Side-chain swaps in an antibody Fv against arginine succinyltransferase

The binder covers a surface of strands and loops on arginine succinyltransferase from Gammaproteobacteria, where basic and acidic side chains lie among prolines and other nonpolar residues.

Target sequence: MRAIRKSRLVEVAEGQPAQGDFPACLVANENYHHFRVVLARTDPATERLILTAAQLDALKCHAGDRVRLVRLCAEEKTA

Starting Fv: VH: EVQLQESGAELMKPGASVKISCKATGYTFTSHFMEWIKQRPGHSLEWIGEIDPEDGNAYYNEKVKGKVTFTADASSNTAYMQLSSLTSEDSAVYYCARGWDNFAYWGQGTTLTVSS VL: DIELTQSPATLSVTPGDSVSLSCRASQSVESYLHWYQQKSHESPRLLIKYINALESGIPSRFSGSGSGTDFTLSINSVETEDFGVYFCQQSYSDPATFGGGTKLDIK

Modelled complex:
Amino acid sequence: MRAIRKSRLVEVAEGQPAQGDFPACLVANENYHHFRVVLARTDPATERLILTAAQLDALKCHAGDRVRLVRLCAEEKTA
Amino acid sequence: EVQLQESGAELMKPGASVKISCKATGYTFTSHFMEWIKQRPGHSLEWIGEIDPEDGNAYYNEKVKGKVTFTADASSNTAYMQLSSLTSEDSAVYYCARGWDNFAYWGQGTTLTVSS
Amino acid sequence: DIELTQSPATLSVTPGDSVSLSCRASQSVESYLHWYQQKSHESPRLLIKYINALESGIPSRFSGSGSGTDFTLSINSVETEDFGVYFCQQSYSDPATFGGGTKLDIK
Repeated sequence: MRAIRKSRLVEVAEGQPAQGDFPACLVANENYHHFRVVLARTDPATERLILTAAQLDALKCHAGDRVRLVRLCAEEKTA
Repeated sequence: EVQLQESGAELMKPGASVKISCKATGYTFTSHFMEWIKQRPGHSLEWIGEIDPEDGNAYYNEKVKGKVTFTADASSNTAYMQLSSLTSEDSAVYYCARGWDNFAYWGQGTTLTVSS
Repeated sequence: DIELTQSPATLSVTPGDSVSLSCRASQSVESYLHWYQQKSHESPRLLIKYINALESGIPSRFSGSGSGTDFTLSINSVETEDFGVYFCQQSYSDPATFGGGTKLDIK
């Protein structure tokens, strides 16, 4: 697994993603033996993560489950 | 409803230590990072750092390294910031906030006064 | 650290005026730019996240625009409750940083 800079657990719900210039985040299931990851554009601080039906199926998750939301930050390069 | 309640104002002498608390209600405490932000009179806001209450990992602004320690107690839904070796430069309002990228919920602020 | 420069430092307006507040970053912050309002003796209040996404409960007279390094907060038809200090904040890279603020005074 690649290095995860910062992550948190969040409850998911099914729906349409919020409109806006939200960042891409990684979303991982919490099944240690069958690890699955999707991309989602969301506010990383969201109270509840809205995923499409296709994203939920790819994660083998359903509404009410918790998933790991990974904030992707650009590394600051020292000049 | 999300609420962050900070501990009361503090009057301290130089060289002392102080511990400011932030009690969280209205959400799952371990599901969100807690941020700490300083505001000196006449200055802008300064991000001090954050703690992940799930695992207790803290991340600090390099400018405050060695000055500040974050802890979190999931059993009481309370985050703490300890400031050590206080100087007059530490006199400020200190906020806890919930967020990561942006800060939607703020405590009421804790005024710290360090005077000799 | 990424510096955010806000201008003007102070802006005096009459209710009903429309205003624009500027925030410029020392390097690209992509879309990781947020706006806050702080009234006297109060905690900051999140207005806009990710350039242009209005936070729940914020009046539609507030809007945001820009990209990369240059960002604008606009208030269409300022109301008396809008006076206070406005801050921009970036979350593109650690440490998170805030601009110096723009004070909006009622003339």

All structures, and all judgments of whether a swap strengthens, weakens or preserves binding, are computed rather than measured. Binder residues are labelled heavy or light, and numbering runs sequentially along each chain. The starting Fv is the initial working design.

The first candidate, heavy S31→A, changes a CDR-H1 serine whose backbone hydrogen-bonds to target R8. Its predicted affinity is on par with the working design, and serine stays. Alanine keeps the bond, so the hydroxyl appears dispensable.

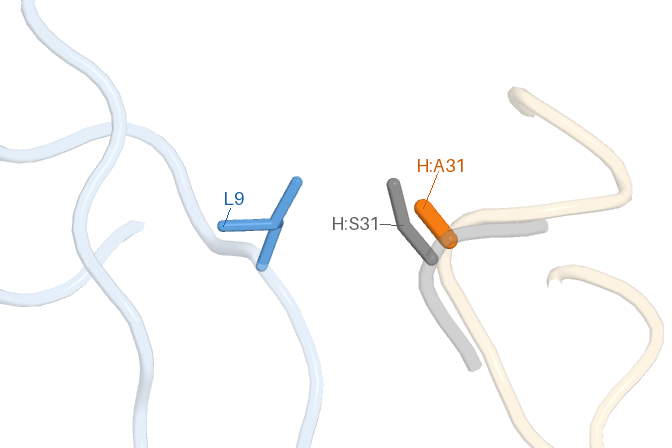
Heavy S31→A near target L9, with the old side chain gray, the new one orange and the target blue. Only one of the repeated predictions is pictured each time, with dashes for its possible hydrogen bonds; the description keeps to bonds found in a majority of the models.

Light Y92→W enlarges a CDR-L3 ring that rests on target A74. The Fv is expected to bind as before, and the swap is set aside. Tryptophan adds contact with target C73 and a backbone hydrogen bond with A74, without evident benefit.

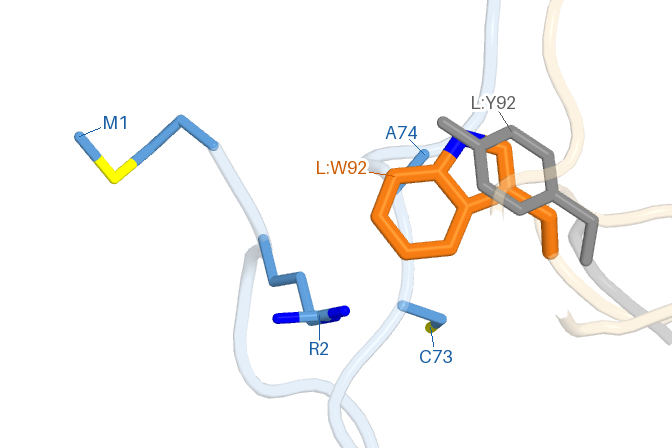
Light Y92→W with target M1, R2, C73 and A74.

Heavy Y27→L replaces a CDR-H1 tyrosine that only grazes target E47. The swap compromises predicted affinity and is dropped. The complex cannot be modelled reliably. So slight a contact hardly explains the loss, though the ring may support the loop's shape.

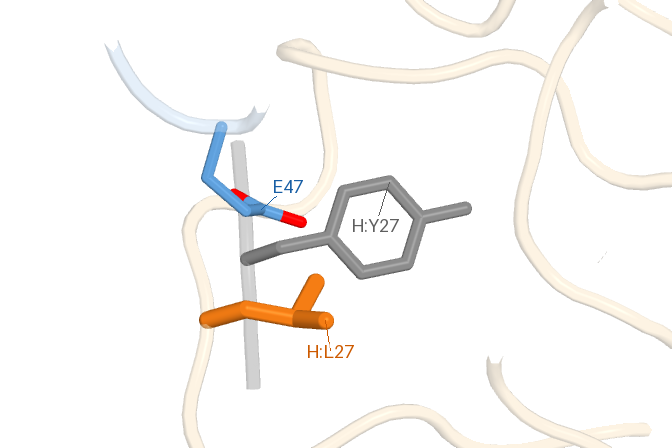
Heavy Y27→L near target E47.

Heavy E50→Q + light S91→A + light P95→S alters CDR-H2 and CDR-L3. The glutamate forms a salt bridge with target K6, the serine backbone bonds to target R71, and the proline makes no lasting contact. Computed affinity is about level, so the working design stands. Alanine keeps the backbone bond, while neither glutamine nor the new serine engages the target. The lost bridge may be tolerable because light D94 also pairs with target K6.

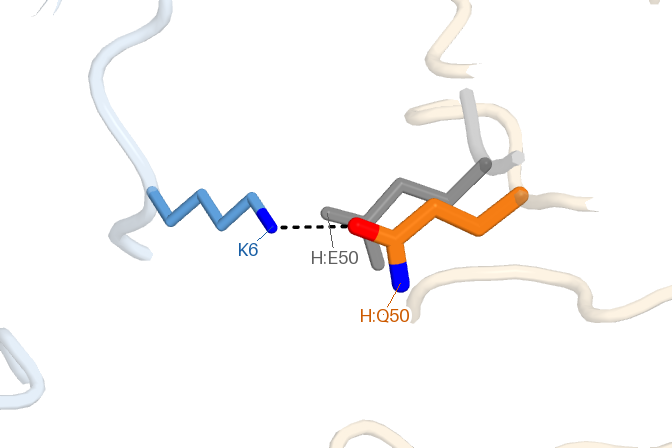
Heavy E50→Q near target K6.

Heavy H32→S shrinks a CDR-H1 residue lying against target E47. The Fv is predicted to bind less readily, and histidine stays. No dependable structure emerges, but serine is plausibly too short to replace the ring's packing.

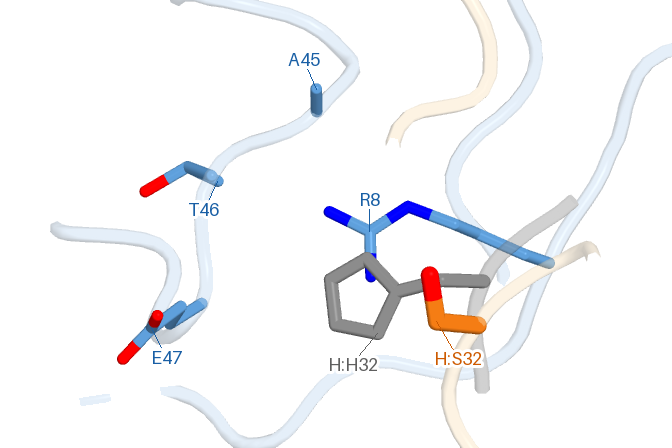
Heavy H32→S with target R8, A45, T46 and E47.

Heavy D101→W replaces a CDR-H3 aspartate that touches target P44 and forms a salt bridge with R71. The swap lowers computed affinity and is discarded. The binding geometry is uncertain; tryptophan removes the charge and probably crowds the site.

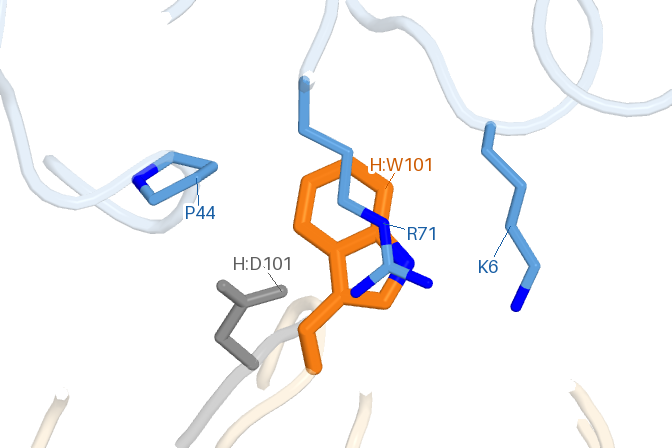
Heavy D101→W with target K6, P44 and R71.

Light S31→N changes a CDR-L1 serine that hydrogen-bonds to the backbone of target D21. Modelled affinity roughly matches the working design, which is retained. Asparagine makes the same bond, suggesting that either small polar residue serves.

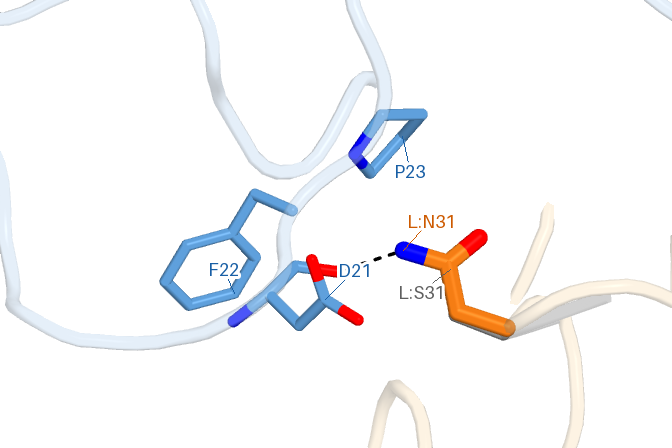
Light S31→N with target D21, F22 and P23.

Light S31→K puts a positive charge in place of that same serine beside target D21. Binding is predicted to remain much as before, and the swap is not adopted here. Lysine packs against target D21 and P23 and forms a salt bridge with D21, but it also approaches target R41, whose like charge may cancel the benefit.

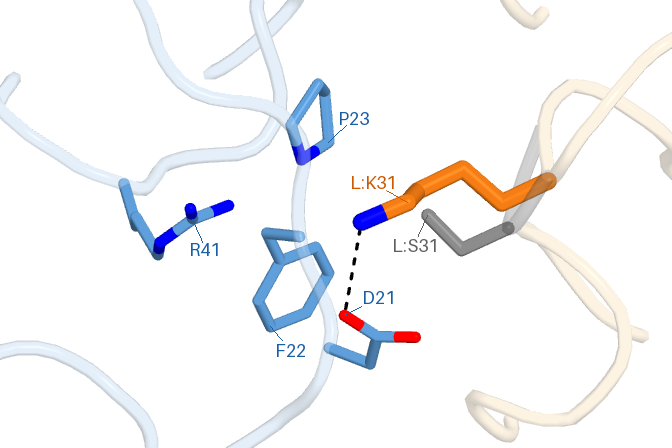
Light S31→K with target D21, F22, P23 and R41.

Heavy S31→E revisits the serine whose backbone bonds to target R8. The swap greatly boosts predicted affinity and enters the working design. Glutamate preserves that bond, lies against target L9 and R66, and forms a salt bridge with R66. Since alanine made little difference here, the added reach and negative charge are the likely causes.

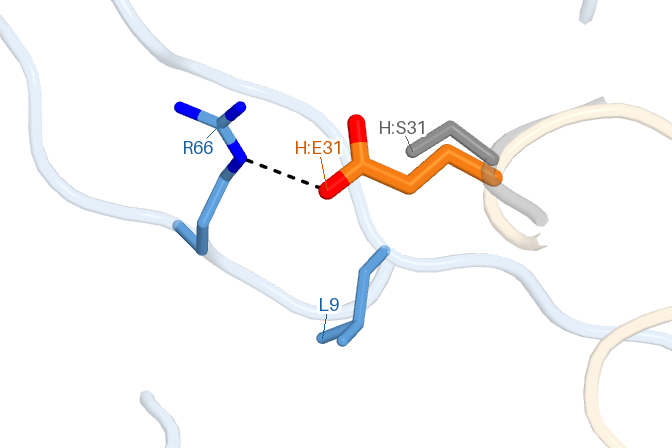
Heavy S31→E with target L9 and R66.

Heavy D101→E lengthens the aspartate that sits on target P44 and pairs with R71. Computed affinity falls far below the working design, so aspartate stays. No trustworthy structure results. Because the charge is conserved, this loss and the one with tryptophan suggest a site that needs a short side chain.

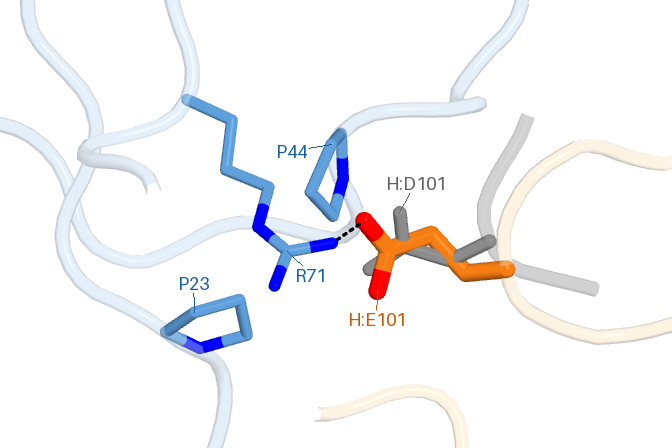
Heavy D101→E with target P23, P44 and R71.

Light S31→K + light Y32→W + light S91→T spans CDR-L1 and CDR-L3. In the working design, light S31 bonds to the target D21 backbone, light Y32 touches target P23 and C73, and light S91 now lacks a stable contact. The Fv is predicted to bind more readily, and all three swaps are carried forward. Lysine pairs with target D21, tryptophan spreads across P23, P44, R71 and C73, and the threonine backbone bonds to R71. Heavy E54, N57 and W100 also gain contacts with target L9, A79 and V70, respectively. The broader ring is a plausible contributor, given that lysine alone was neutral earlier, but no single swap can be credited.

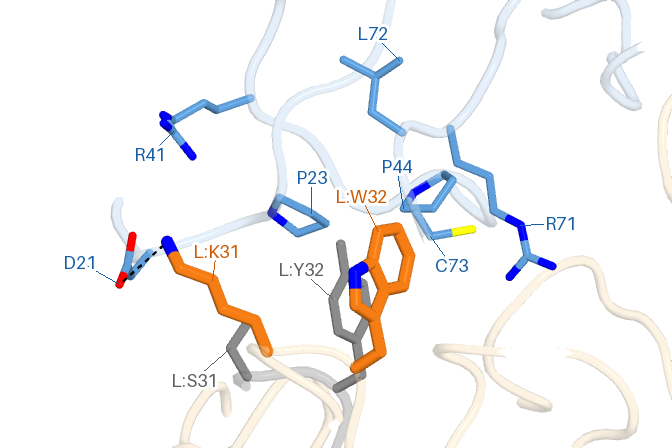
Light Y32→W + light S31→K with target D21, P23, R41, P44, R71, L72 and C73.

Heavy E54→Q + heavy Y59→H + light Y92→K alters CDR-H2 and CDR-L3. Heavy E54 touches target L9 and pairs with R68, heavy Y59 covers target K6 and K77 through A79, and light Y92 meets target C73 and A74, bonding to the latter backbone to backbone. The combination sharply reduces predicted affinity and is dropped. Glutamine and histidine only brush the target, while lysine still touches target A74 but bonds through its backbone to R71. Heavy N57 loses target A79, and light W32 loses target C73. The missing salt bridge and reduced aromatic packing probably share responsibility.

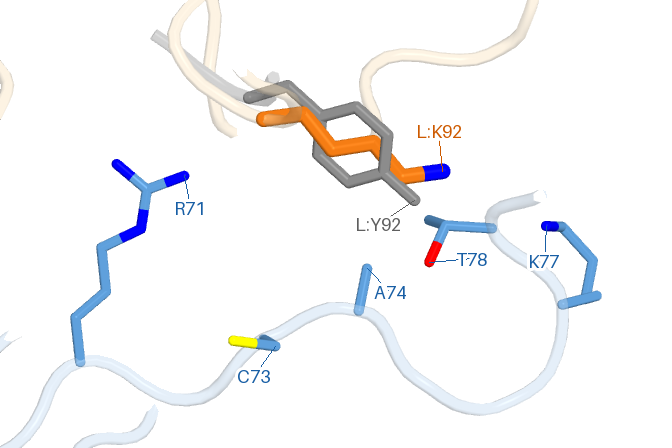
Light Y92→K with target R71, C73, A74, K77 and T78.

Light Y50→H changes a CDR-L2 tyrosine that contacts target F22, P23, D43 and P44 and hydrogen-bonds to D43. Computed affinity improves, and this candidate becomes the working design. Histidine retains only the packing against target P23 and D43, while light W32 gains target L72. The contacts do not readily explain the gain, although a smaller ring may let the tryptophan settle better.

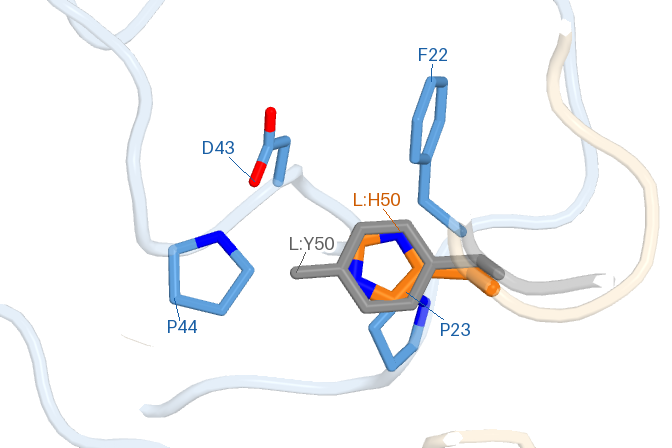
Light Y50→H with target F22, P23, D43 and P44.

Heavy E50→Y + heavy Y59→V + heavy N102→R replaces the glutamate paired with target K6, the tyrosine covering K6 and the target's C-terminal residues, and a CDR-H3 asparagine hydrogen-bonded to target D43. The Fv is expected to bind far less readily, and none is kept. With no reliable model of the complex, lost charge pairing, lost packing and crowding all remain possible causes.

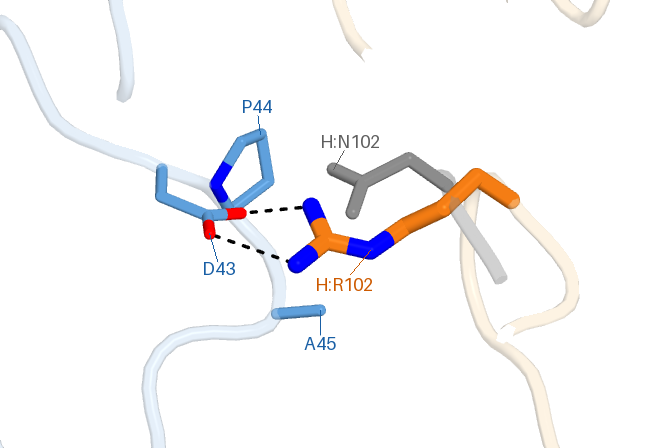
Heavy N102→R with target D43, P44 and A45.

Heavy N57→D adds a charge to a CDR-H2 residue resting on target A79. The swap leaves predicted affinity about the same, and asparagine stays. Aspartate makes no persistent contact, suggesting that this touch contributes little.

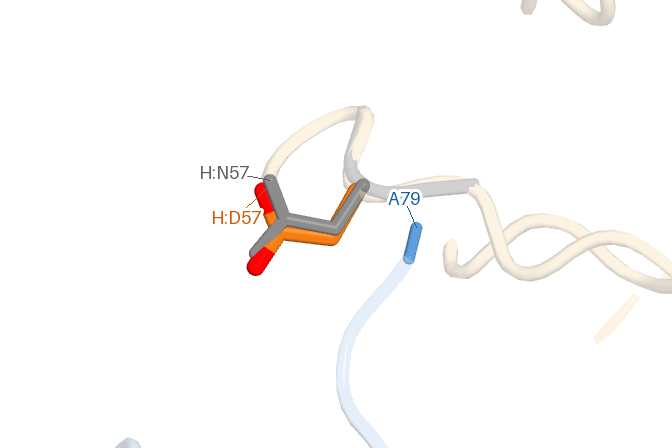
Heavy N57→D near target A79.

The best design overall carries heavy S31→E + light S31→K + light Y32→W + light Y50→H + light S91→T. It is predicted to bind far better than the starting Fv, and its interface is modelled with confidence.

Final Fv: VH: EVQLQESGAELMKPGASVKISCKATGYTFTEHFMEWIKQRPGHSLEWIGEIDPEDGNAYYNEKVKGKVTFTADASSNTAYMQLSSLTSEDSAVYYCARGWDNFAYWGQGTTLTVSS VL: DIELTQSPATLSVTPGDSVSLSCRASQSVEKWLHWYQQKSHESPRLLIKHINALESGIPSRFSGSGSGTDFTLSINSVETEDFGVYFCQQTYSDPATFGGGTKLDIK

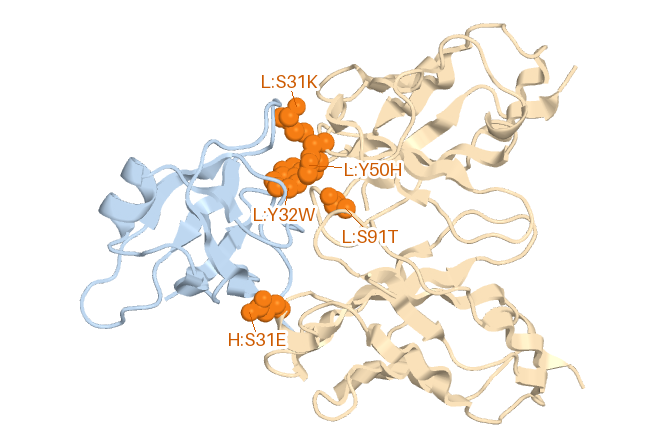
The final complex, with the target pale blue, the binder pale orange and side chains that differ from the start as orange spheres.

The predictions favor a binder that meets the target's basic residues with well-placed acids. Glutamate at heavy 31, reaching target R66, gives the clearest gain from a single swap, while target R71 calls for the shorter aspartate at heavy 101. Heavy E54 pairs with target R68, and heavy E50 and light D94 with target K6. The target's acids are matched in turn: D21 by light K31, D43 by light K49 and the neutral heavy N102, and E47 by heavy R98.

Rings supply much of the modelled packing. Heavy W100, never varied, lies across target K6 to R8, P44 and L69 to R71. Histidine is favored at heavy 32 and light 50, while support for tryptophan at light 32 and tyrosine at heavy 59 comes only from combined swaps. Light 92 accepts tyrosine or tryptophan. The predictions argue against enlarging heavy D101, removing the rings at heavy 27 or 32, or giving up a CDR-H2 acid together with heavy Y59.